Scientist: The target is a DUF357 domain-containing protein: MIRRREENRSKPAKTMNPDGGLEGDLRAETLKWQKRAEDLFSSASGDEHFLENISAYLSDSNYFLEKGDLIRAFEAVVWAWAWMEIGLEIKCLKKKG

The starting antibody Fv, numbered sequentially along each chain, is: VH: QVQLLQSGAELVRPGASVTLSCKASGYTSTFSVIHWVKQTPVRGLDWIGAFLPFDEKAASNQKVKGRAILTADKSSSTAYMELRSLTSEDSAVYYCTRRFSGLSLEVWGTGTTVTVSS VL: DVLMTQTPLSLPVSLGGQASISCRSSQSLLHSNGNTYLEWYLQKPGQSPKLLIYKISNRASGVPDRFSGSGSGTDFTLKISRVETEDLGVYYCFQGLHSPRTFGGGTKLEIK

This is the structural model for those sequences.
């Protein structure tokens, strides 16, 4: 009752993502950050050039996701987030309200 | 492949209005800023305007100020330019374009020819 | 409006030669955010325009390194080394800082 030696020898413990492995984790992370970035963007105002650049990265992320290019989809949303954080820090952007 | 599908050629009379459309195909585009560019043989490329969906505001050049209405329908990923009070000077090819990001997803439509009969 | 003055209007060049196109703006294109919003476009015969260079000197994806941009403030230059037949067309500079955004008048590159 205390041992399941056969199960311990067969495989690594788990894949937690329904899509499986690294690809599934990357897809899930991309979707999570897209939502976070879109929410932050909707609350941001300020410099038009920062806002246009950020909106372009968000659009690029959606494009790459729809094409199955998860690496570039995730990269694009990380860039969108970085431009927003930097823009807020240097006051080219501010939160609405 | 990403495309901007532009509406077909327009033949219109002076004083009339025309509405040009620009639909993003190949992906959903709810955040894109679409710019409109006019081209004639004499003047080359001339920036007309853009609609900024995040501000719900438009900018346009002085030649079309007050005559151009730039909008976007996020649900259909389509940008529109209505140009009113047309004259022969408005006869041109009109492009829509999505501006470059750091990942190089610049796209241009193939153009819509507008002919204003004199 | 910011005037963008390109020279020359027509530029004949030998295959394998070098081309240099000048663009001057009537106002500085330097933004307080530290970027200079000067771009170069190429329109090949029968095609839509395409971005070559953004922010003075950054090549767009897929643009060969024989294209280079330089300049500052109000004076800008596009250089094309080892000109090929695929480089034929009209080159436009563009400022994206001031409203309204404006193009230069164009420079037609011809092989001669």
């Amino acid at each position: 009752m205390i041992r399941r030696r056969e199960e311990n020898r067969s495989k690594p413990a788990k894949t937690m993502n329904p899509d499986g492995g690294l690809e599934g984790d990357l897809r899930a992370e991309t979707l999570k950050w897209q939502k976070r970035a879109e929410d932050l963007f909707s609350s941001a105002s300020g410099d038009e050039h920062f806002l246009e650049n950020i909106s372009a990265y968000l659009s690029d992320s959606n494009y790459f996701l729809e094409k199955g290019d998860l690496i570039r989809a995730f990269e694009a949303v990380v860039w969108a987030w970085a431009w927003m954080e930097i823009g807020l820090e240097i006051k080219c952007l501010k939160k609405k309200g | 492949q990403v495309q901007l599908l532009q509406s077909g050629a327009e033949l219109v009379r002076p004083g009339a209005s025309v509405t040009l459309s620009c639909k993003a195909s190949g992906y959903t585009s709810t955040f894109s800023v679409i710019h409109w560019v006019k081209q004639t043989p004499v003047r080359g490329l001339d920036w007309i305007g853009a609609f900024l969906p995040f501000d719900e505001k438009a900018a346009s050049n002085q030649k079309v100020k007050g005559r151009a209405i730039l909008t976007a329908d996020k649900s259909s990923s389509t940008a529109y330019m209505e140009l009113r009070s047309l004259t022969s000077e408005d006869s041109a090819v009109y492009y829509c374009t999505r501006r470059f990001s750091g990942l190089s997803l610049e796209v241009w439509g193939t153009g819509t020819t507008v002919t204003v009969s004199s | 409006d910011v005037l963008m003055t390109q020279t020359p209007l027509s530029l004949p060049v030998s295959l394998g030669g070098q081309a240099s196109i000048s663009c001057r703006s009537s106002q500085s294109l330097l933004h307080s955010n530290g970027n200079t919003y000067l771009e170069w476009y190429l329109q090949k015969p029968g095609q839509s325009p395409k971005l070559l260079i953004y922010k003075i000197s950054n090549r767009a994806s897929g643009v060969p390194d024989r294209f280079s941009g330089s300049g500052s403030g109000t004076d800008f230059t596009l250089k094309i080394s080892r000109v090929e037949t695929e480089d034929l067309g009209v080159y436009y500079c563009f400022q994206g800082l001031h409203s309204p955004r404006t193009f230069g008048g164009g420079t037609k590159l011809e092989i001669k």

Colleague: None of these binders has been made or tested; all structures and binding effects are predictions.

Scientist: With H: and L: marking heavy and light chains, and target residues unprefixed, does the H:Y27D+L:L97I variant enhance binding?

Colleague: No, it reduces predicted binding. In the starting design, H:Y27 in CDR-H1 rests against Y63, while L:L97 in CDR-L3 grazes H49. The variant has no reliable pose, but trading a large ring for a short, charged aspartate plausibly sacrifices packing on Y63.

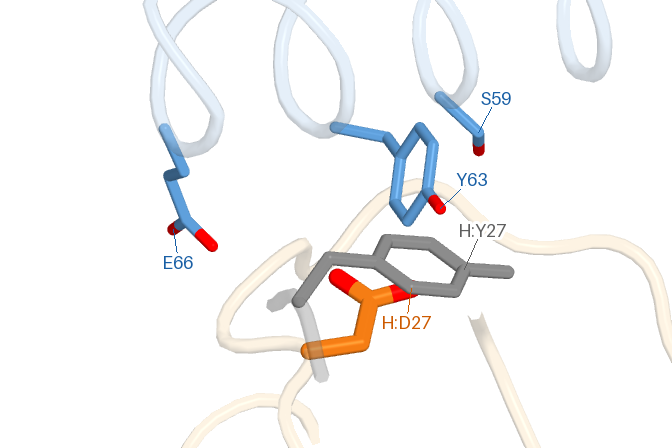
H:Y27D near S59, Y63 and E66, with the old side chain gray, the new one orange and target residues blue. Dashes in these pictures mark polar contacts in a single prediction; the text follows the consensus of the predictions, so the two can differ.

Scientist: What does H:Y27V+H:H35R+H:S101K do to binding?

Colleague: It greatly weakens predicted binding. Besides the ring on Y63, it replaces H:H35, which hydrogen-bonds to E52, and H:S101 in CDR-H3, which lies against A56 and hydrogen-bonds to D60. Valine may be too short or arginine too bulky, but the new pose is too uncertain to tell.

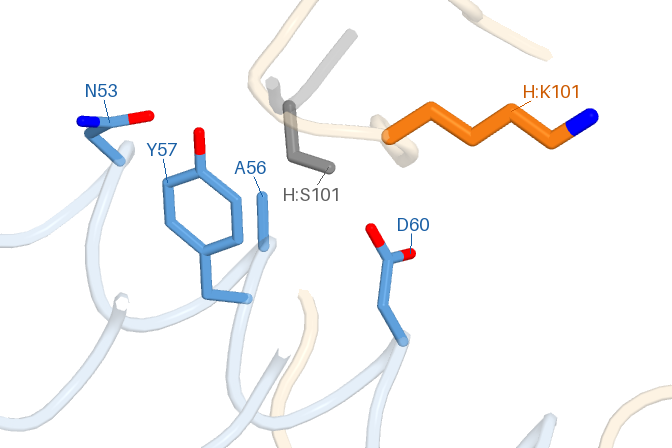
H:S101K with target residues N53, A56, Y57 and D60.

Scientist: Does H:S101K+L:L97S make the association less stable?

Colleague: No, the modelled association becomes more stable, making this the incumbent. H:K101 only brushes A56, Y57 and D60, and L:S97 still grazes H49. Elsewhere, H:S32 gains a backbone hydrogen bond to S59, L:H31 exchanges its bond to D47 for packing on H49, and L:N33 settles against D47. Lysine may suit the acidic surroundings, though neither edit earns the credit alone.

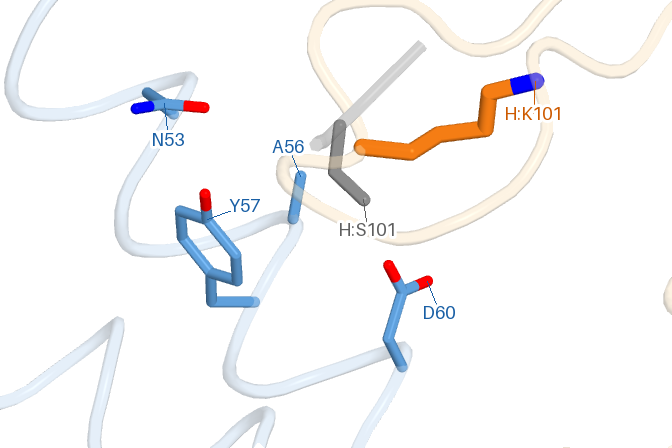
H:S101K alongside N53, A56, Y57 and D60 of the target.

Scientist: Imagine a version differing from the incumbent only by L:Y37K+L:S97N. How would its affinity compare?

Colleague: Its predicted affinity is far lower. L:Y37 in CDR-L1 packs against H49, which L:S97 scarcely reaches. No dependable pose emerges, but a flexible, charged lysine seems a poor substitute for a flat ring beside histidine.

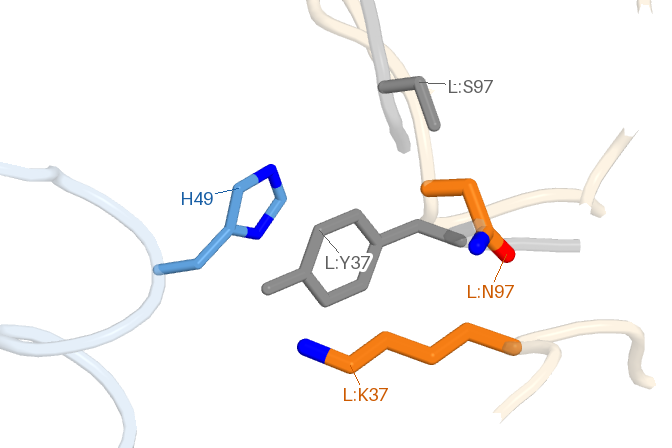
L:Y37K+L:S97N with target residue H49.

Scientist: Does H:Y27M+H:F54M+H:D55N strengthen the binder's hold?

Colleague: Yes, it strengthens predicted binding and becomes the incumbent. H:M27 keeps the packing on Y63, though a backbone bond to E66 goes. In CDR-H2, H:F54 lay against F41, L51 and S55, whereas H:M54 meets E38 and F41. H:D55 had no steady contact, but H:N55 hydrogen-bonds to the A44 backbone. H:L52 also gains packing on F41, and H:F31 on N62. Pliable methionines and one less negative charge may suit this acidic surface.

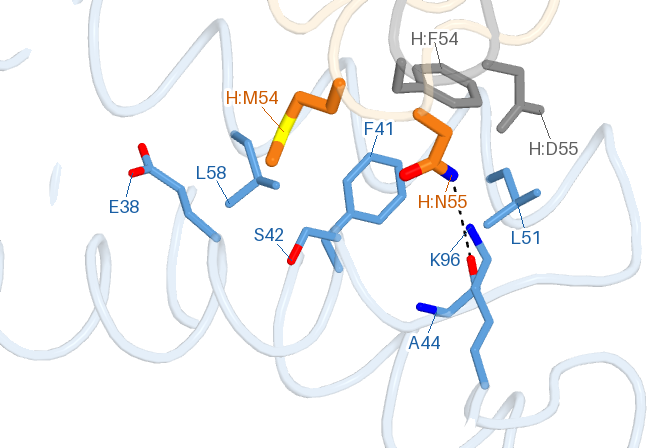
H:F54M+H:D55N with target residues including E38, F41, A44, L51 and L58.

Scientist: Does the H:T28S+H:S32D variant weaken or strengthen the association?

Colleague: It is predicted to weaken it. In CDR-H1, H:S28 skims E66 as threonine did. H:S32 lightly touched S55, A56 and S59, and aspartate keeps only S55 and S59. Such small shifts explain little, though added negative charge facing an acidic helix could be costly.

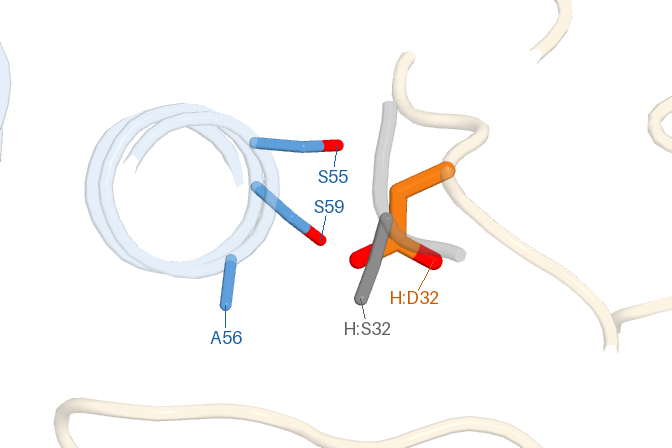
H:S32D with target residues S55, A56 and S59.

Scientist: Does the H:V33T+H:I34V variant enhance binding?

Colleague: Yes, it enhances predicted binding, and both edits join the incumbent. In CDR-H1, H:T33 retains valine's packing on E52 and adds a backbone hydrogen bond with S55. H:34 has no steady target contact either way. H:L103 shifts from F64 to N53, and H:N55 loses its bond to A44. Threonine offers valine's shape with a hydroxyl, which may suit these polar neighbours, although the edits are not separated.

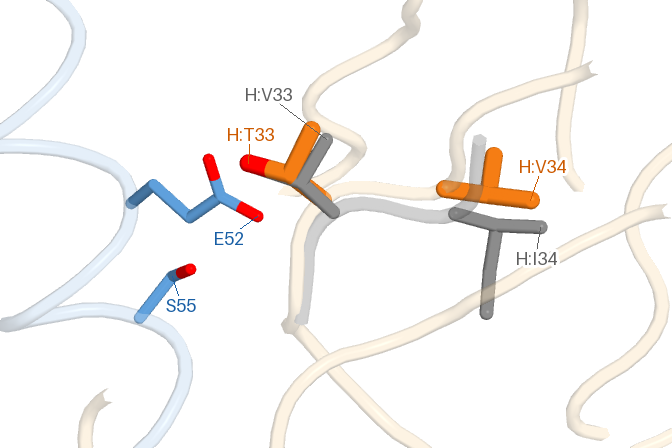
H:V33T+H:I34V with target residues E52 and S55.

Scientist: What does H:F31Y+L:Y37T+L:R101N do to binding?

Colleague: It sharply weakens predicted binding. In the incumbent, H:F31 packs on L58, S59 and N62, L:Y37 meets H49, and L:R101 in CDR-L3 forms salt bridges with E48 and E52. The variant cannot be placed reliably. Losing a ring and that positive charge could hurt, as could the hydroxyl added at H:31.

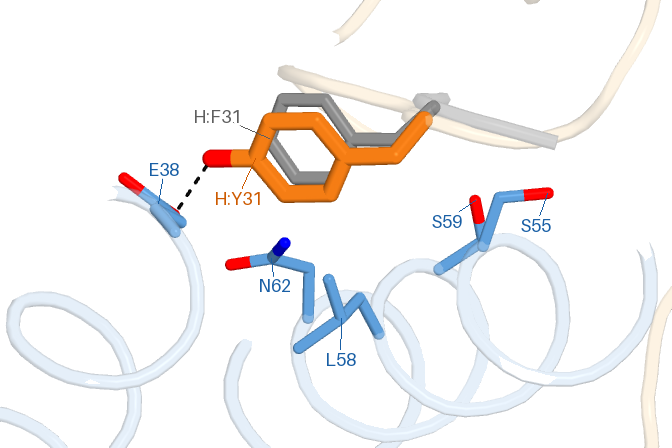
H:F31Y with target residues E38, S55, L58, S59 and N62.

Scientist: Does H:R99E+L:I56L make the association less stable?

Colleague: Yes, much less stable in the prediction. H:R99 in CDR-H3 only brushed E52 and A56, whereas H:E99 presses against the like-charged E52. L:56 in CDR-L2 makes no steady contact before or after. H:R98 gains a salt bridge to D60, but H:T30 loses its bond to S59, H:G102 its bond to D60, and H:F31 its packing on L58. Repulsion may unsettle this particular pose.

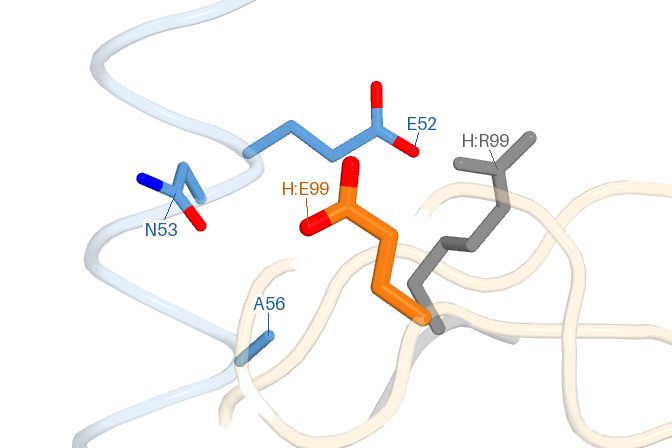
H:R99E with target residues E52, N53 and A56.

Scientist: How would affinity compare if only H:T30D+L:N33D+L:G96S distinguished a variant from the incumbent?

Colleague: Expected affinity is lower. H:30 keeps its hydrogen bond to S59, and L:96 its backbone bond to H49. In CDR-L1, however, L:N33 hydrogen-bonded to D47 and packed on D47 and F50, while L:D33 merely puts a like charge near D47. L:H31 also loses its packing on H49. Replacing an amide donor with a repelling carboxylate is the likeliest cause.

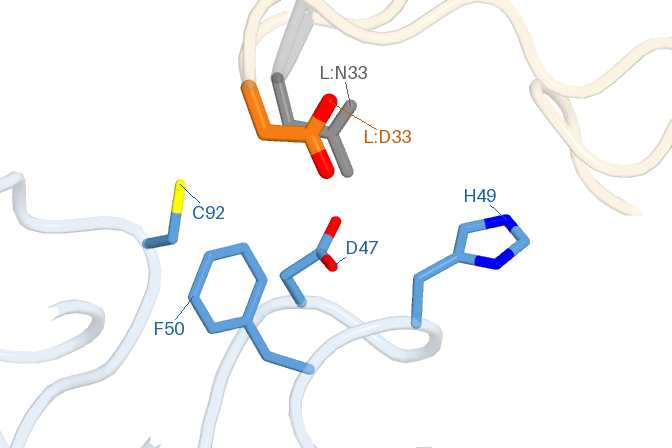
L:N33D with target residues D47, H49, F50 and C92.

Scientist: Does H:G26D+H:T30S strengthen the hold on the target?

Colleague: No, predicted binding stays roughly level, so the incumbent stands. In CDR-H1, H:G26 grazed Y63 and E66, whereas H:D26 forms a salt bridge with K67. H:S30 preserves threonine's bond to S59. A bridge at the interface's edge may gain little because water competes for both charges.

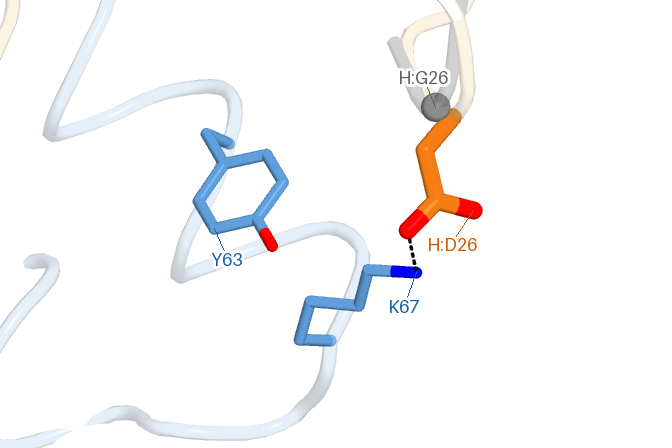
H:G26D with target residues Y63 and K67.

Scientist: Does the H:R99E+H:L105K variant weaken or strengthen the association?

Colleague: Neither, by prediction, and the incumbent stays. This time H:E99 only grazes A56, avoiding E52. H:105 in CDR-H3 has no steady contact as leucine or lysine. H:G26 gains a backbone bond to K67, while H:L103 leaves N53. Glutamate at H:99 thus seems tolerable when it stays clear of E52, and the lysine may offset its charge.

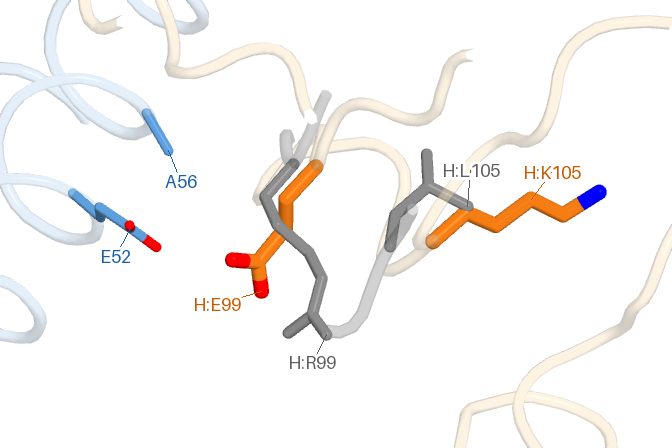
H:R99E+H:L105K with target residues E52 and A56.

Scientist: Does the L:Y37Q+L:R101I variant enhance binding?

Colleague: No, it heavily reduces predicted binding, and no trustworthy pose results. Glutamine lacks the ring that met H49, and isoleucine cannot form salt bridges with E48 and E52. Either loss could be responsible.

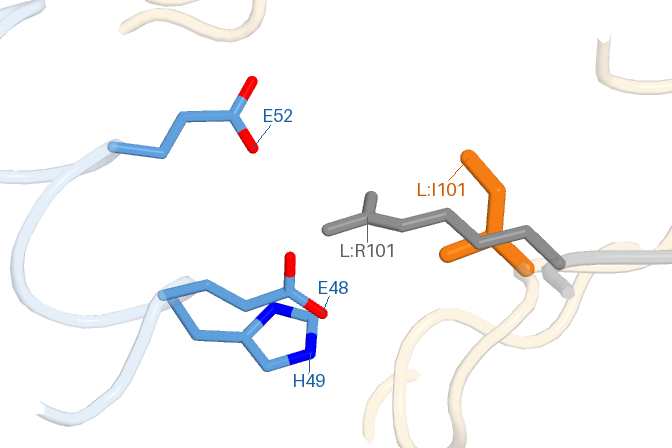
L:R101I with E48, H49 and E52, the variant overlaid on the earlier design's pose.

Scientist: What does H:S32P+L:Y37L do to binding?

Colleague: It weakens predicted binding severely. H:P32 packs on S59, which serine only skimmed, and L:L37 still meets H49. Yet backbone bonds from H:G102 to D60 and L:G96 to H49 disappear, as does H:F31's packing on N62. Proline may distort CDR-H1, or leucine may position H49 less well than tyrosine.

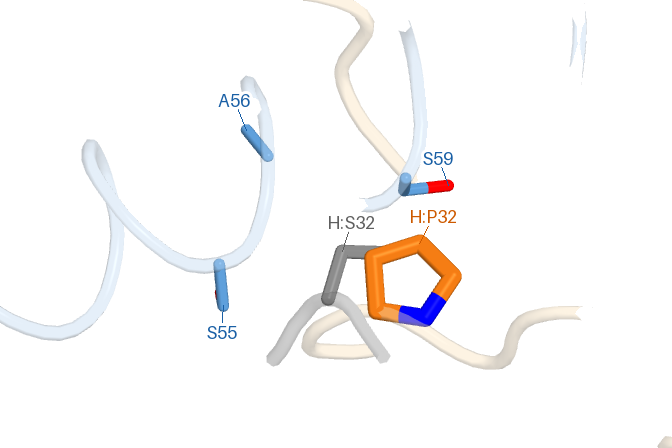
H:S32P with target residues S55, A56 and S59.

Scientist: Does H:F31N+L:Y37N make the association less stable?

Colleague: Yes, the computed association is far less stable, with no credible pose. Small polar amides replace the ring against L58, S59 and N62 and the ring against H49, probably leaving too little surface for packing.

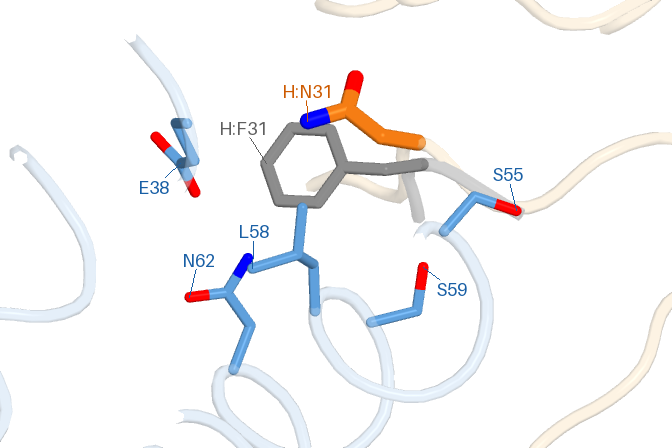
H:F31N with target residues E38, S55, L58, S59 and N62.

Scientist: Which design is best overall?

Colleague: The incumbent, carrying H:Y27M+H:V33T+H:I34V+H:F54M+H:D55N+H:S101K+L:L97S, has a confidently modelled interface and is predicted to bind far better than the start. Its sequence is: VH: QVQLLQSGAELVRPGASVTLSCKASGMTSTFSTVHWVKQTPVRGLDWIGAFLPMNEKAASNQKVKGRAILTADKSSSTAYMELRSLTSEDSAVYYCTRRFKGLSLEVWGTGTTVTVSS VL: DVLMTQTPLSLPVSLGGQASISCRSSQSLLHSNGNTYLEWYLQKPGQSPKLLIYKISNRASGVPDRFSGSGSGTDFTLKISRVETEDLGVYYCFQGSHSPRTFGGGTKLEIK

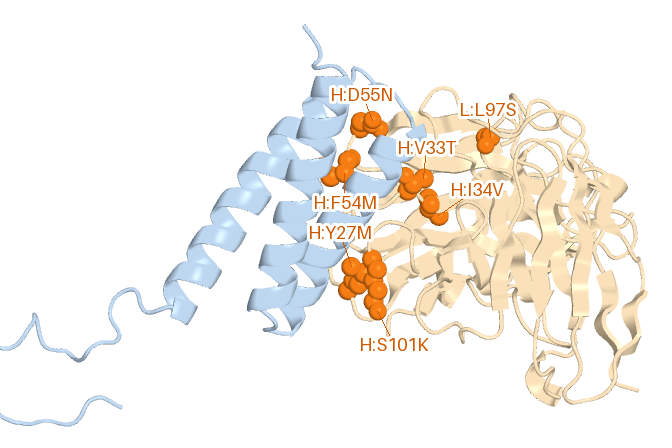
The final complex, with the target pale blue, the binder pale orange and side chains differing from the start as orange spheres.

Scientist: What does this target want from a binder?

Colleague: The predictions favor positive or hydrogen-bonding partners for its acids: arginine at L:101 for E48 and E52, histidine at H:35 and threonine at H:33 beside E52, and asparagine at L:33 for D47. A hydroxyl at H:30 serves S59, H:T28 bonds to E66, and backbone bonds link H:K101 and H:G102 to D60.

They also favor aromatic rings at L:37 against H49 and H:31 against L58, with sizeable nonpolar side chains at H:27 for Y63 and at H:52 and H:54 around F41.

They disfavor acids close to D47 or E52, aspartate or proline at H:32, and replacing L:Y37, H:F31 or L:R101. Every variant altering those last three fares far worse, but edits always come in combination, so each position's role remains an inference.